# Nanobody changes against a DNA ligase D 3'-phosphoesterase domain

The starting nanobody covered a surface of strands, loops and a little helix on its target, a DNA ligase D 3'-phosphoesterase domain-containing protein. Histidines, tyrosines, prolines and isoleucines made up much of this patch.

Target: MPIFVIQEHHARSNHWDFRLEKNKKLKSWAITKTPPKSKNVKRLAIQTPDHPYSYRNFEGEIKEGYGKGIVKIWDKGKYELDSWKKDKIVFHLNGNKLKGKYVLLKTNYGKAKNGWLFFKIK

Starting nanobody: EVQLLESGGGEVQPGGSLRLSCAASGFTLSPLASSWYRQAPGKQREWVSTIFIGGVTDYAESVKGRFTISRDNAKNTLYLQMSSLRAEDTAVYYCATWGRSGGGGLGGFEEYWGQGTLVTVKP

Predicted structure:
């Protein structure tokens, strides 16, 4: 089964990177609030460049520069794909923190470029 | 405000080498990834290489083994070391970065581009 990972970047501005393994790459979204553990909490998730699969385990300190901070794995596990459409992805997460049925739905909400809504439905 | 400035372009003979630099300034954000793209006259812009936070790299097949992307975090400068250059590498080279900005509380992620530097590989 394919993997998911959420990496937390503790820096001047914190964020979480949600990644789904697809075709030997990590499809990636950046989220500025804690990923949704509860049903019907919707988070804006900005799609970012695909990452190589080797990035799935990265943790570390960036000591200098504008990206200074700490990256830690916040959650990881396997996922089951329900459907993957251009503007909607439905899947089941089996992580340590995120469990259940989730949706990524492409949106123009908040004028965000490459914006998606990320939320739990079951 | 974020500003990306490329340098190091120029004219070179086939088989030669160049090093491109992209200096970043004015950041109020944490960059997620930094990339090089290129655009030959009359062609679509194409991806060349990306370096991610933590130092993982990826390359287009056409440049793999000839180009090396790197980043100096202390200087906030992105590099592209190009070797074994070919006529098909002639293009304007652009650096791009993705980072968080202070824009609207729901978004806050932006893509920034430099203005480009010309590389010409003579026949």
């Amino acid at each position: 089964m394919p993997i998911f990972v959420i990496q937390e970047h503790h820096a001047r501005s914190n964020h979480w990177d949600f990644r789904l393994e697809k075709n030997k790459k990590l499809k990636s979204w950046a989220i500025t609030k804690t990923p949704p553990k509860s049903k019907n909490v919707k988070r804006l998730a900005i799609q970012t460049p695909d990452h190589p699969y080797s990035y799935r385990n990265f943790e570390g300190e960036i000591k200098e520069g504008y990206g200074k901070g700490i990256v830690k794995i916040w959650d990881k596990g396997k996922y089951e794909l329900d459907s993957w459409k251009k503007d909607k992805i439905v899947f089941h997460l089996n992580g340590n923190k995120l469990k259940g049925k989730y949706v990524l739905l492409k949106t123009n909400y908040g004028k965000a470029k490459n914006g998606w809504l990320f939320f739990k439905i079951k | 405000e974020v500003q990306l400035l490329e340098s190091g372009g120029g004219e070179v003979q086939p088989g030669g080498s160049l090093r491109l630099s992209c200096a970043a300034s004015g950041f109020t954000l944490s960059p997620l990834a930094s990339s090089w793209y290129r655009q030959a006259p009359g062609k679509q812009r194409e991806w060349v290489s990306t370096i991610f936070i933590g130092g993982v790299t990826d390359y287009a097949e056409s440049v793999k083994g000839r180009f090396t992307i790197s980043r100096d975090n202390a200087k906030n400068t992105l590099y592209l070391q190009m070797s074994s250059l070919r006529a098909e590498d002639t293009a304007v080279y652009y650096c791009a970065t993705w980072g968080r900005s202070g824009g609207g509380g729901l978004g806050g992620f932006e893509e920034y581009w430099g203005q480009g530097t010309l590389v010409t590989v003579k026949p």

All structures and effects were computed, and none was measured experimentally. Numbering is sequential along each chain, not by an antibody scheme, and residues are the binder's unless marked as the target's.

Trial 1. F52P replaced a CDR2 phenylalanine that lay against target D50, H51 and P52. Bearing this substitution, the binder was predicted to bind far less strongly than the starting design. No reliable pose emerged, perhaps because proline removed the aromatic surface and constrained the backbone.

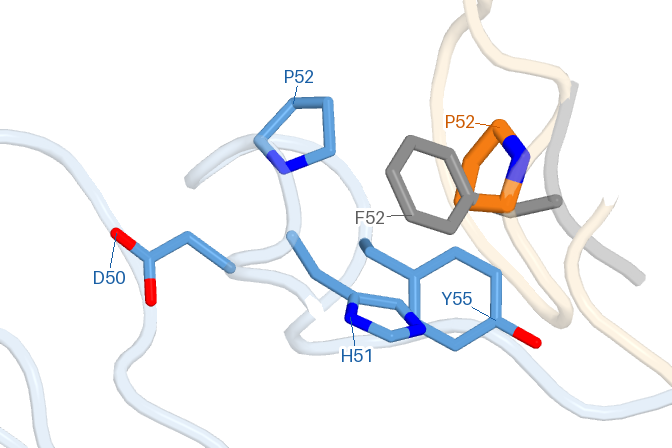
F52P is overlaid on the earlier pose, with the old side chain gray, the new one orange and target D50, H51, P52 and Y55 blue. Throughout, dashed lines are the polar contacts of just the one model drawn; the discussion ignores those that don't recur across predictions.

Trial 2. I53Y enlarged a CDR2 residue that touched target I62 and hydrogen-bonded through its backbone to target Y55. The change appeared to boost predicted binding greatly and was carried forward. Y53 kept both contacts, added packing with target H9, G67 and V71, and hydrogen-bonded to the backbone of target G67 and G69. Its ring probably filled space beside this glycine-rich loop while its hydroxyl anchored it.

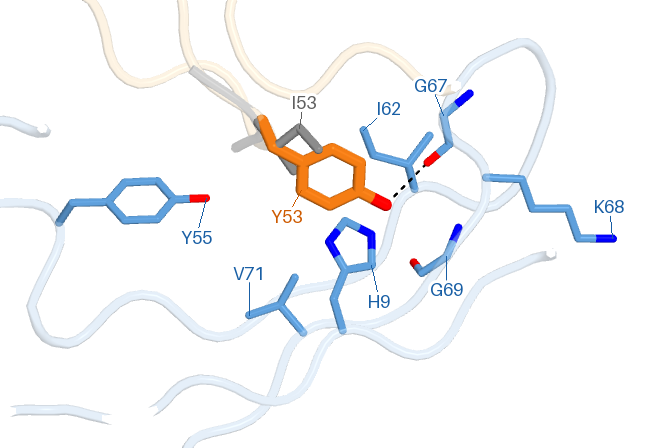
I53Y is shown with target H9, Y55, I62, G67, G69 and V71.

Trial 3. Y53Q+G54W replaced that tyrosine and the adjacent glycine, which grazed target F58 and I62. Against the running best, the computed outcome was strongly negative. The binder could not be placed confidently; losing the ring, crowding by tryptophan, or both may have been responsible.

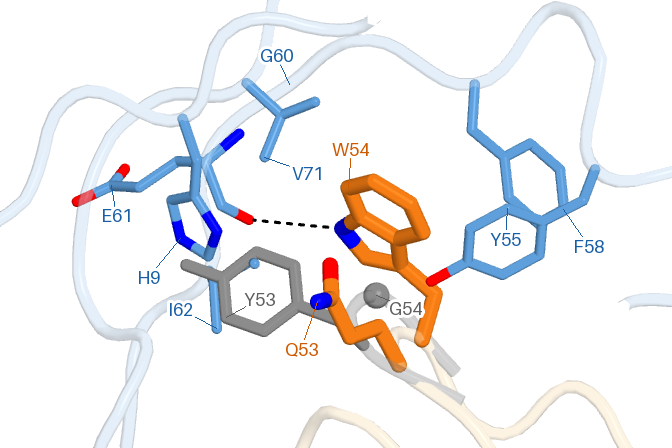
Y53Q+G54W is shown with target H9, Y55, F58, I62 and V71.

Trial 4. P31G removed a CDR1 proline that rested on target Y66. It hurt predicted binding badly. No dependable pose was found, possibly because glycine loosened a loop that proline had stiffened.

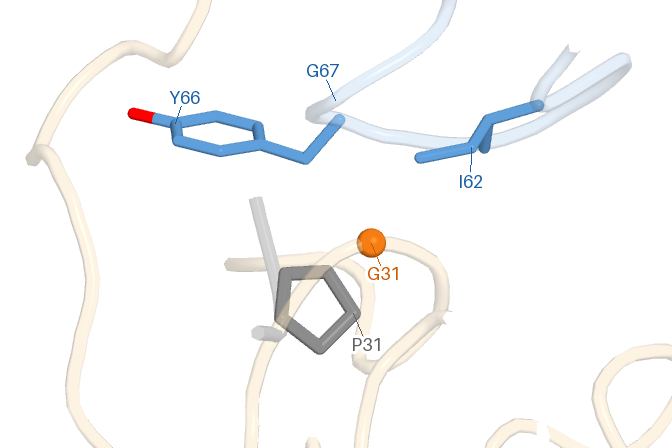
P31G is shown with target I62, Y66 and G67.

Trial 5. A33F+L106N altered a CDR1 alanine that brushed target P49 and a CDR3 leucine that brushed target G110. With both in place, the binder was predicted to underperform the running best. F33 met target T48, P49 and H51, N106 found no steady partner, and the pose shifted, losing packing with target H9 and H15 at Y53 and L32. The larger ring may have displaced the binder, although neither change was tested alone.

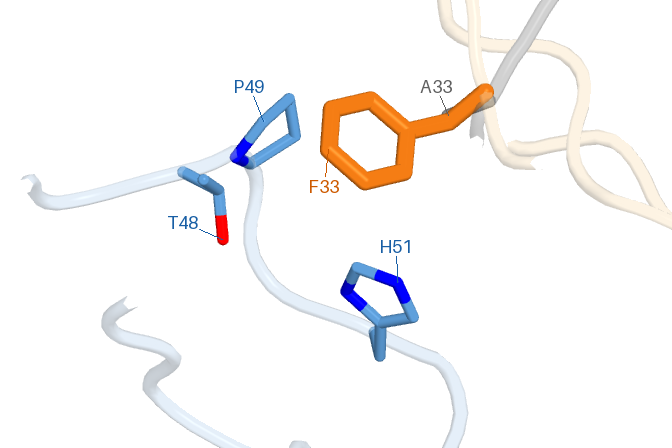
A33F is shown with target T48, P49 and H51.

Trial 6. Y53Q+G107E replaced the tyrosine at the target's glycine-rich loop and a CDR3 glycine that skimmed target T32 and I46. When introduced, the pair severely impaired modelled binding. Q53 hydrogen-bonded to target H9 but lacked the tyrosine's contacts with target G67, G69 and V71, while E107 made only glancing contacts. The lost hold on the loop was a plausible cause.

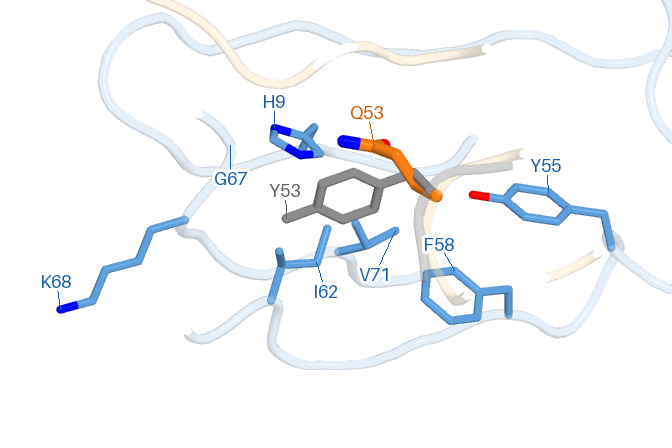
Y53Q is shown with target H9, Y55, I62, G67 and V71.

Trial 7. V56I lengthened a CDR2 valine that leaned on target Y55. Bearing it, the binder was predicted to bind with about the same strength, and the change was not kept. I56 met the same tyrosine, suggesting that the extra carbon added little. Elsewhere, R100 gained a hydrogen bond to the backbone of target N14.

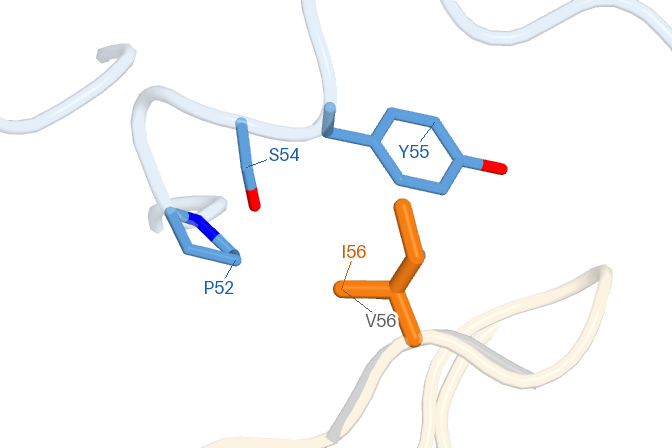
V56I is shown with target P52, S54 and Y55.

Trial 8. S101L replaced a CDR3 serine in marginal contact with target S13. It appeared to compromise predicted binding severely. There was no trustworthy pose, and the serine's faint contact did not explain so large a loss.

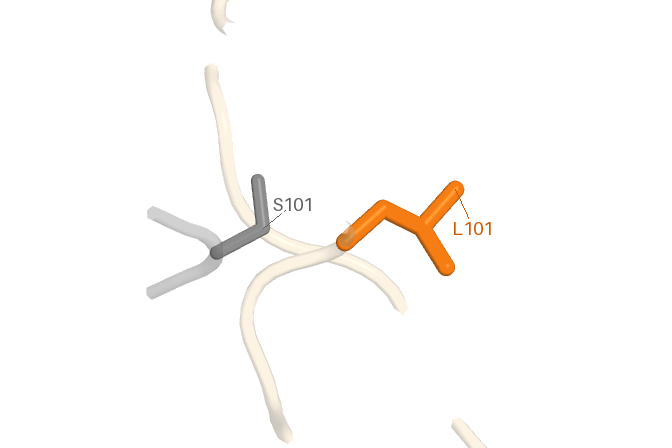
S101L is overlaid on the earlier pose, with no target residue near enough to draw.

Trial 9. F27L+F109W changed a CDR1 phenylalanine that grazed target Y66 and a CDR3 phenylalanine seated on target H15, A30, T32 and I46. Relative to the running best, the computed result was sharply negative. No pose was well defined. Tryptophan may have been too bulky for that seat, though F27L could also have contributed.

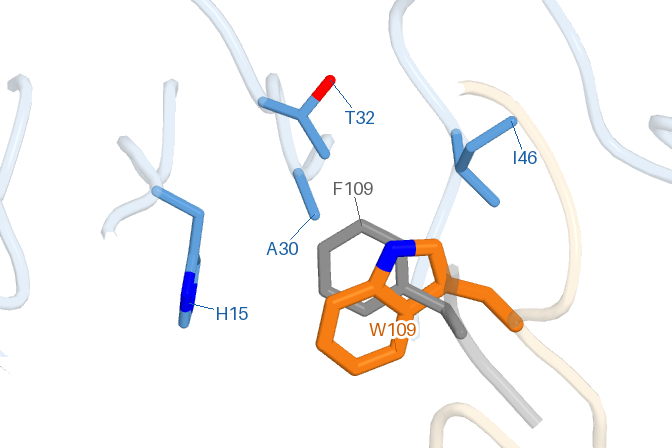
F109W is shown with target H15, A30, T32 and I46.

Trial 10. V56I+E110K changed the valine on target Y55 and a CDR3 glutamate with no steady target contact. The pair helped predicted binding, and both were carried forward. I56 stayed on target Y55, and K110 likewise had no steady partner. Elsewhere, T28 replaced P31 against target Y66, and R100 hydrogen-bonded to the backbone of target S13 and N14. Since V56I alone had been neutral, the gain presumably required E110K, by itself or in combination, but no direct contact explained it.

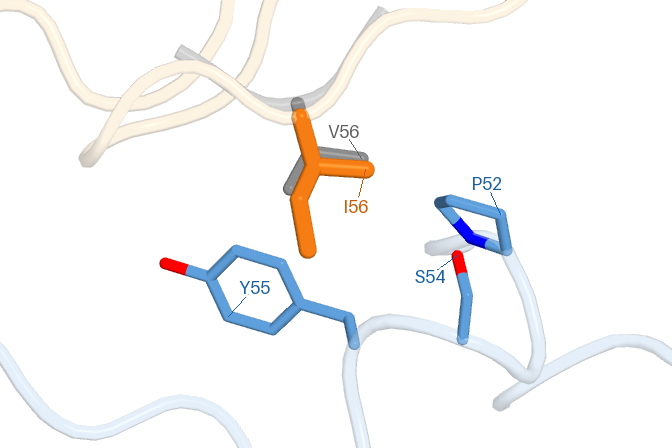
V56I is shown beside target P52, S54 and Y55.

Trial 11. L106K+F109Y altered a leucine now nestled against target T32, L44, A45 and I46, and the phenylalanine on target H15, A30 and I46. With these in place, the binder was predicted to fall far short of the running best. Its placement was uncertain. A charge and a hydroxyl were probably ill suited to this largely nonpolar patch, though their effects were not separated.

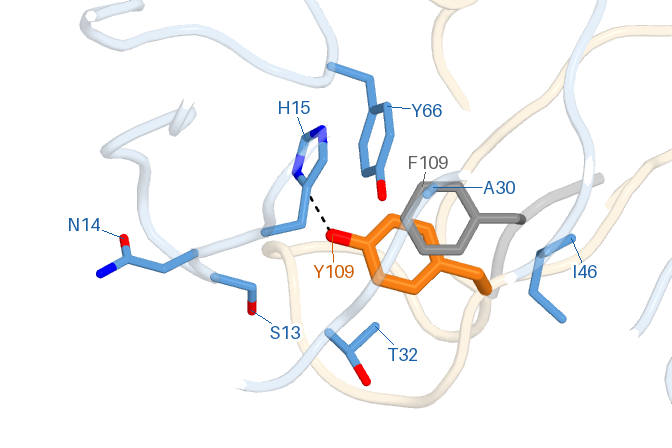
F109Y is shown with target H15, A30, T32 and I46.

Trial 12. L106Q changed only the leucine on target T32, L44, A45 and I46. When introduced, it impaired predicted binding. Of those partners, Q106 retained just target L44, suggesting that a polar amide covered this strand less well than a branched hydrocarbon.

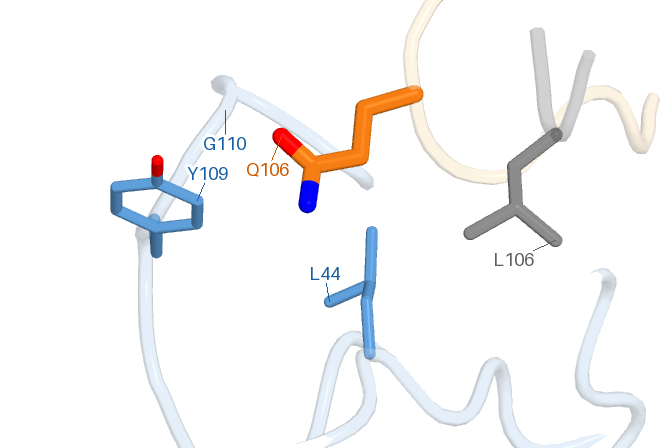
L106Q is shown with target L44, Y109 and G110, the old binder overlaid on the new pose.

Trial 13. Y53I+R100F removed the tyrosine now hydrogen-bonded to target H9, G67 and G69, and the CDR3 arginine bonded to target S13 and N14. Bearing both substitutions, the binder was expected to bind much less strongly. I53 touched target H9 and I62 but missed the glycines, and F100 made no lasting contact. Neither new side chain could form hydrogen bonds, which likely weakened both sites.

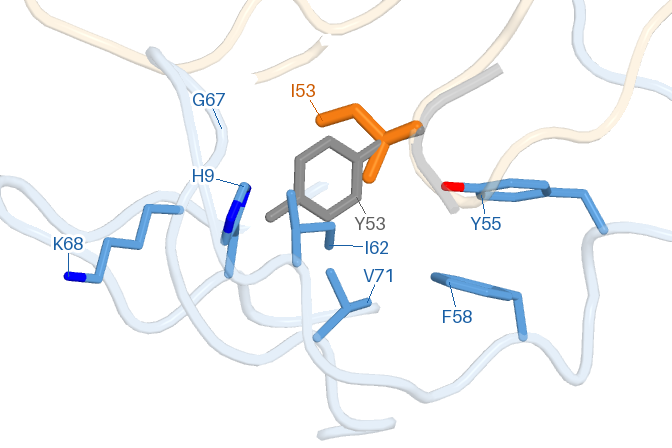
Y53I is shown with target H9, Y55, I62, G67 and V71.

Trial 14. F52Q replaced the ring lying on target H51, P52 and Y55. It appeared to compromise modelled binding heavily, and no convincing pose resulted. Since proline had also fared poorly here, these cyclic target side chains probably favored an aromatic partner.

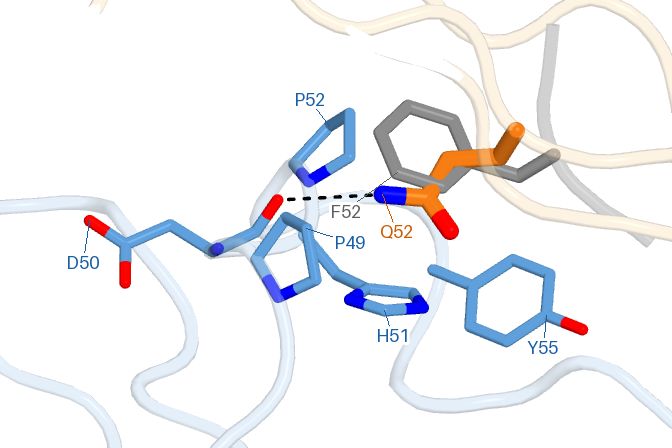
F52Q is shown with target P49, D50, H51, P52 and Y55.

Trial 15. G54N+W98F changed the glycine that grazed target F58 and I62 and a CDR3 tryptophan covering target T48 and P49. Compared with the running best, the computed outcome was strongly negative. The pose was unresolved. Position 54 may have had little room for a side chain, or the smaller ring may have covered too little.

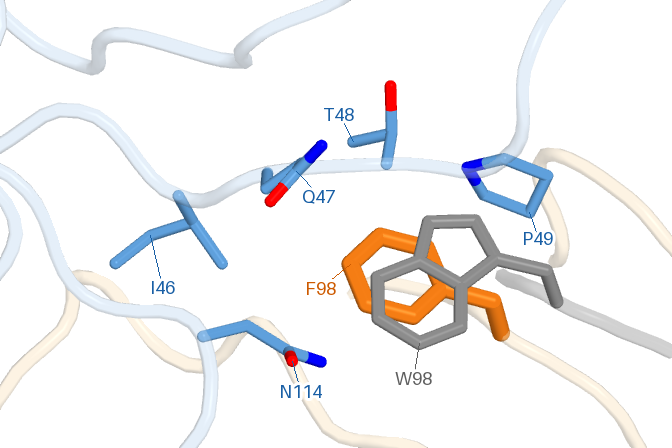
W98F is shown with target I46, Q47, T48 and P49.

Trial 16. Y53I+L106G replaced the tyrosine at the target's glycine-rich loop and the leucine on target T32, L44, A45 and I46. The pair hurt predicted binding greatly. I53 kept only its contacts with target Y55 and I62, and G106 held nothing steadily, so both losses probably mattered.

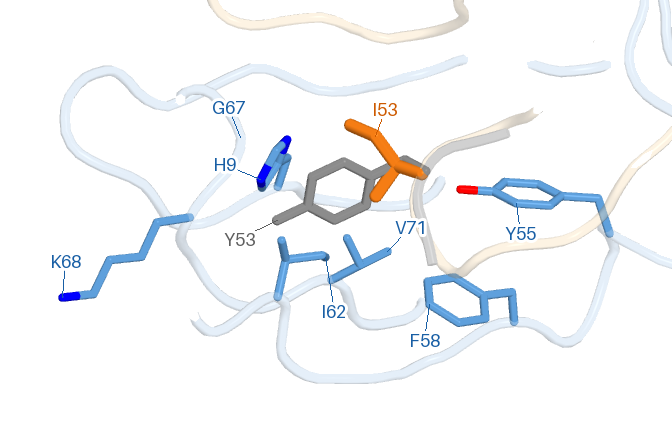
Y53I is shown beside target H9, Y55, F58, I62 and G67.

The overall best design came from trial 10 and carried I53Y+V56I+E110K. Its interface was modelled with confidence, and it was predicted to bind far better than the start.

Final nanobody: EVQLLESGGGEVQPGGSLRLSCAASGFTLSPLASSWYRQAPGKQREWVSTIFYGGITDYAESVKGRFTISRDNAKNTLYLQMSSLRAEDTAVYYCATWGRSGGGGLGGFKEYWGQGTLVTVKP

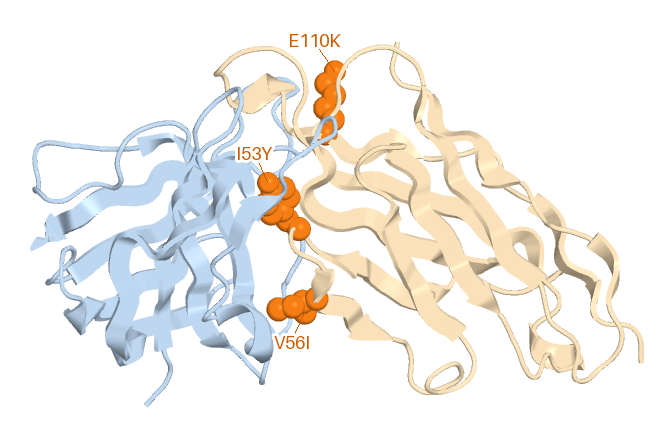
The final complex is shown with the target pale blue, the binder pale orange and the side chains of I53Y+V56I+E110K as orange spheres.

The predictions favored, most clearly, a tyrosine at binder position 53, packing among target H9, I62 and V71 and hydrogen-bonding to the backbone of target G67 and G69. They also favored an aromatic ring at 52 against target H51, P52 and Y55, and a nonpolar side chain at 106 along target L44 to I46. Paired changes suggested, less directly, keeping W98 on target T48 and P49, R100 at target S13 and N14, and F109 on target H15, A30 and I46. Valine and isoleucine served about equally at 56, and lysine at 110 was favored alongside I56. The predictions argued against polar replacements at 52, 106 or 109, against losing P31 or placing leucine at 101, and, more tentatively, against added bulk at 33, 54 or 109.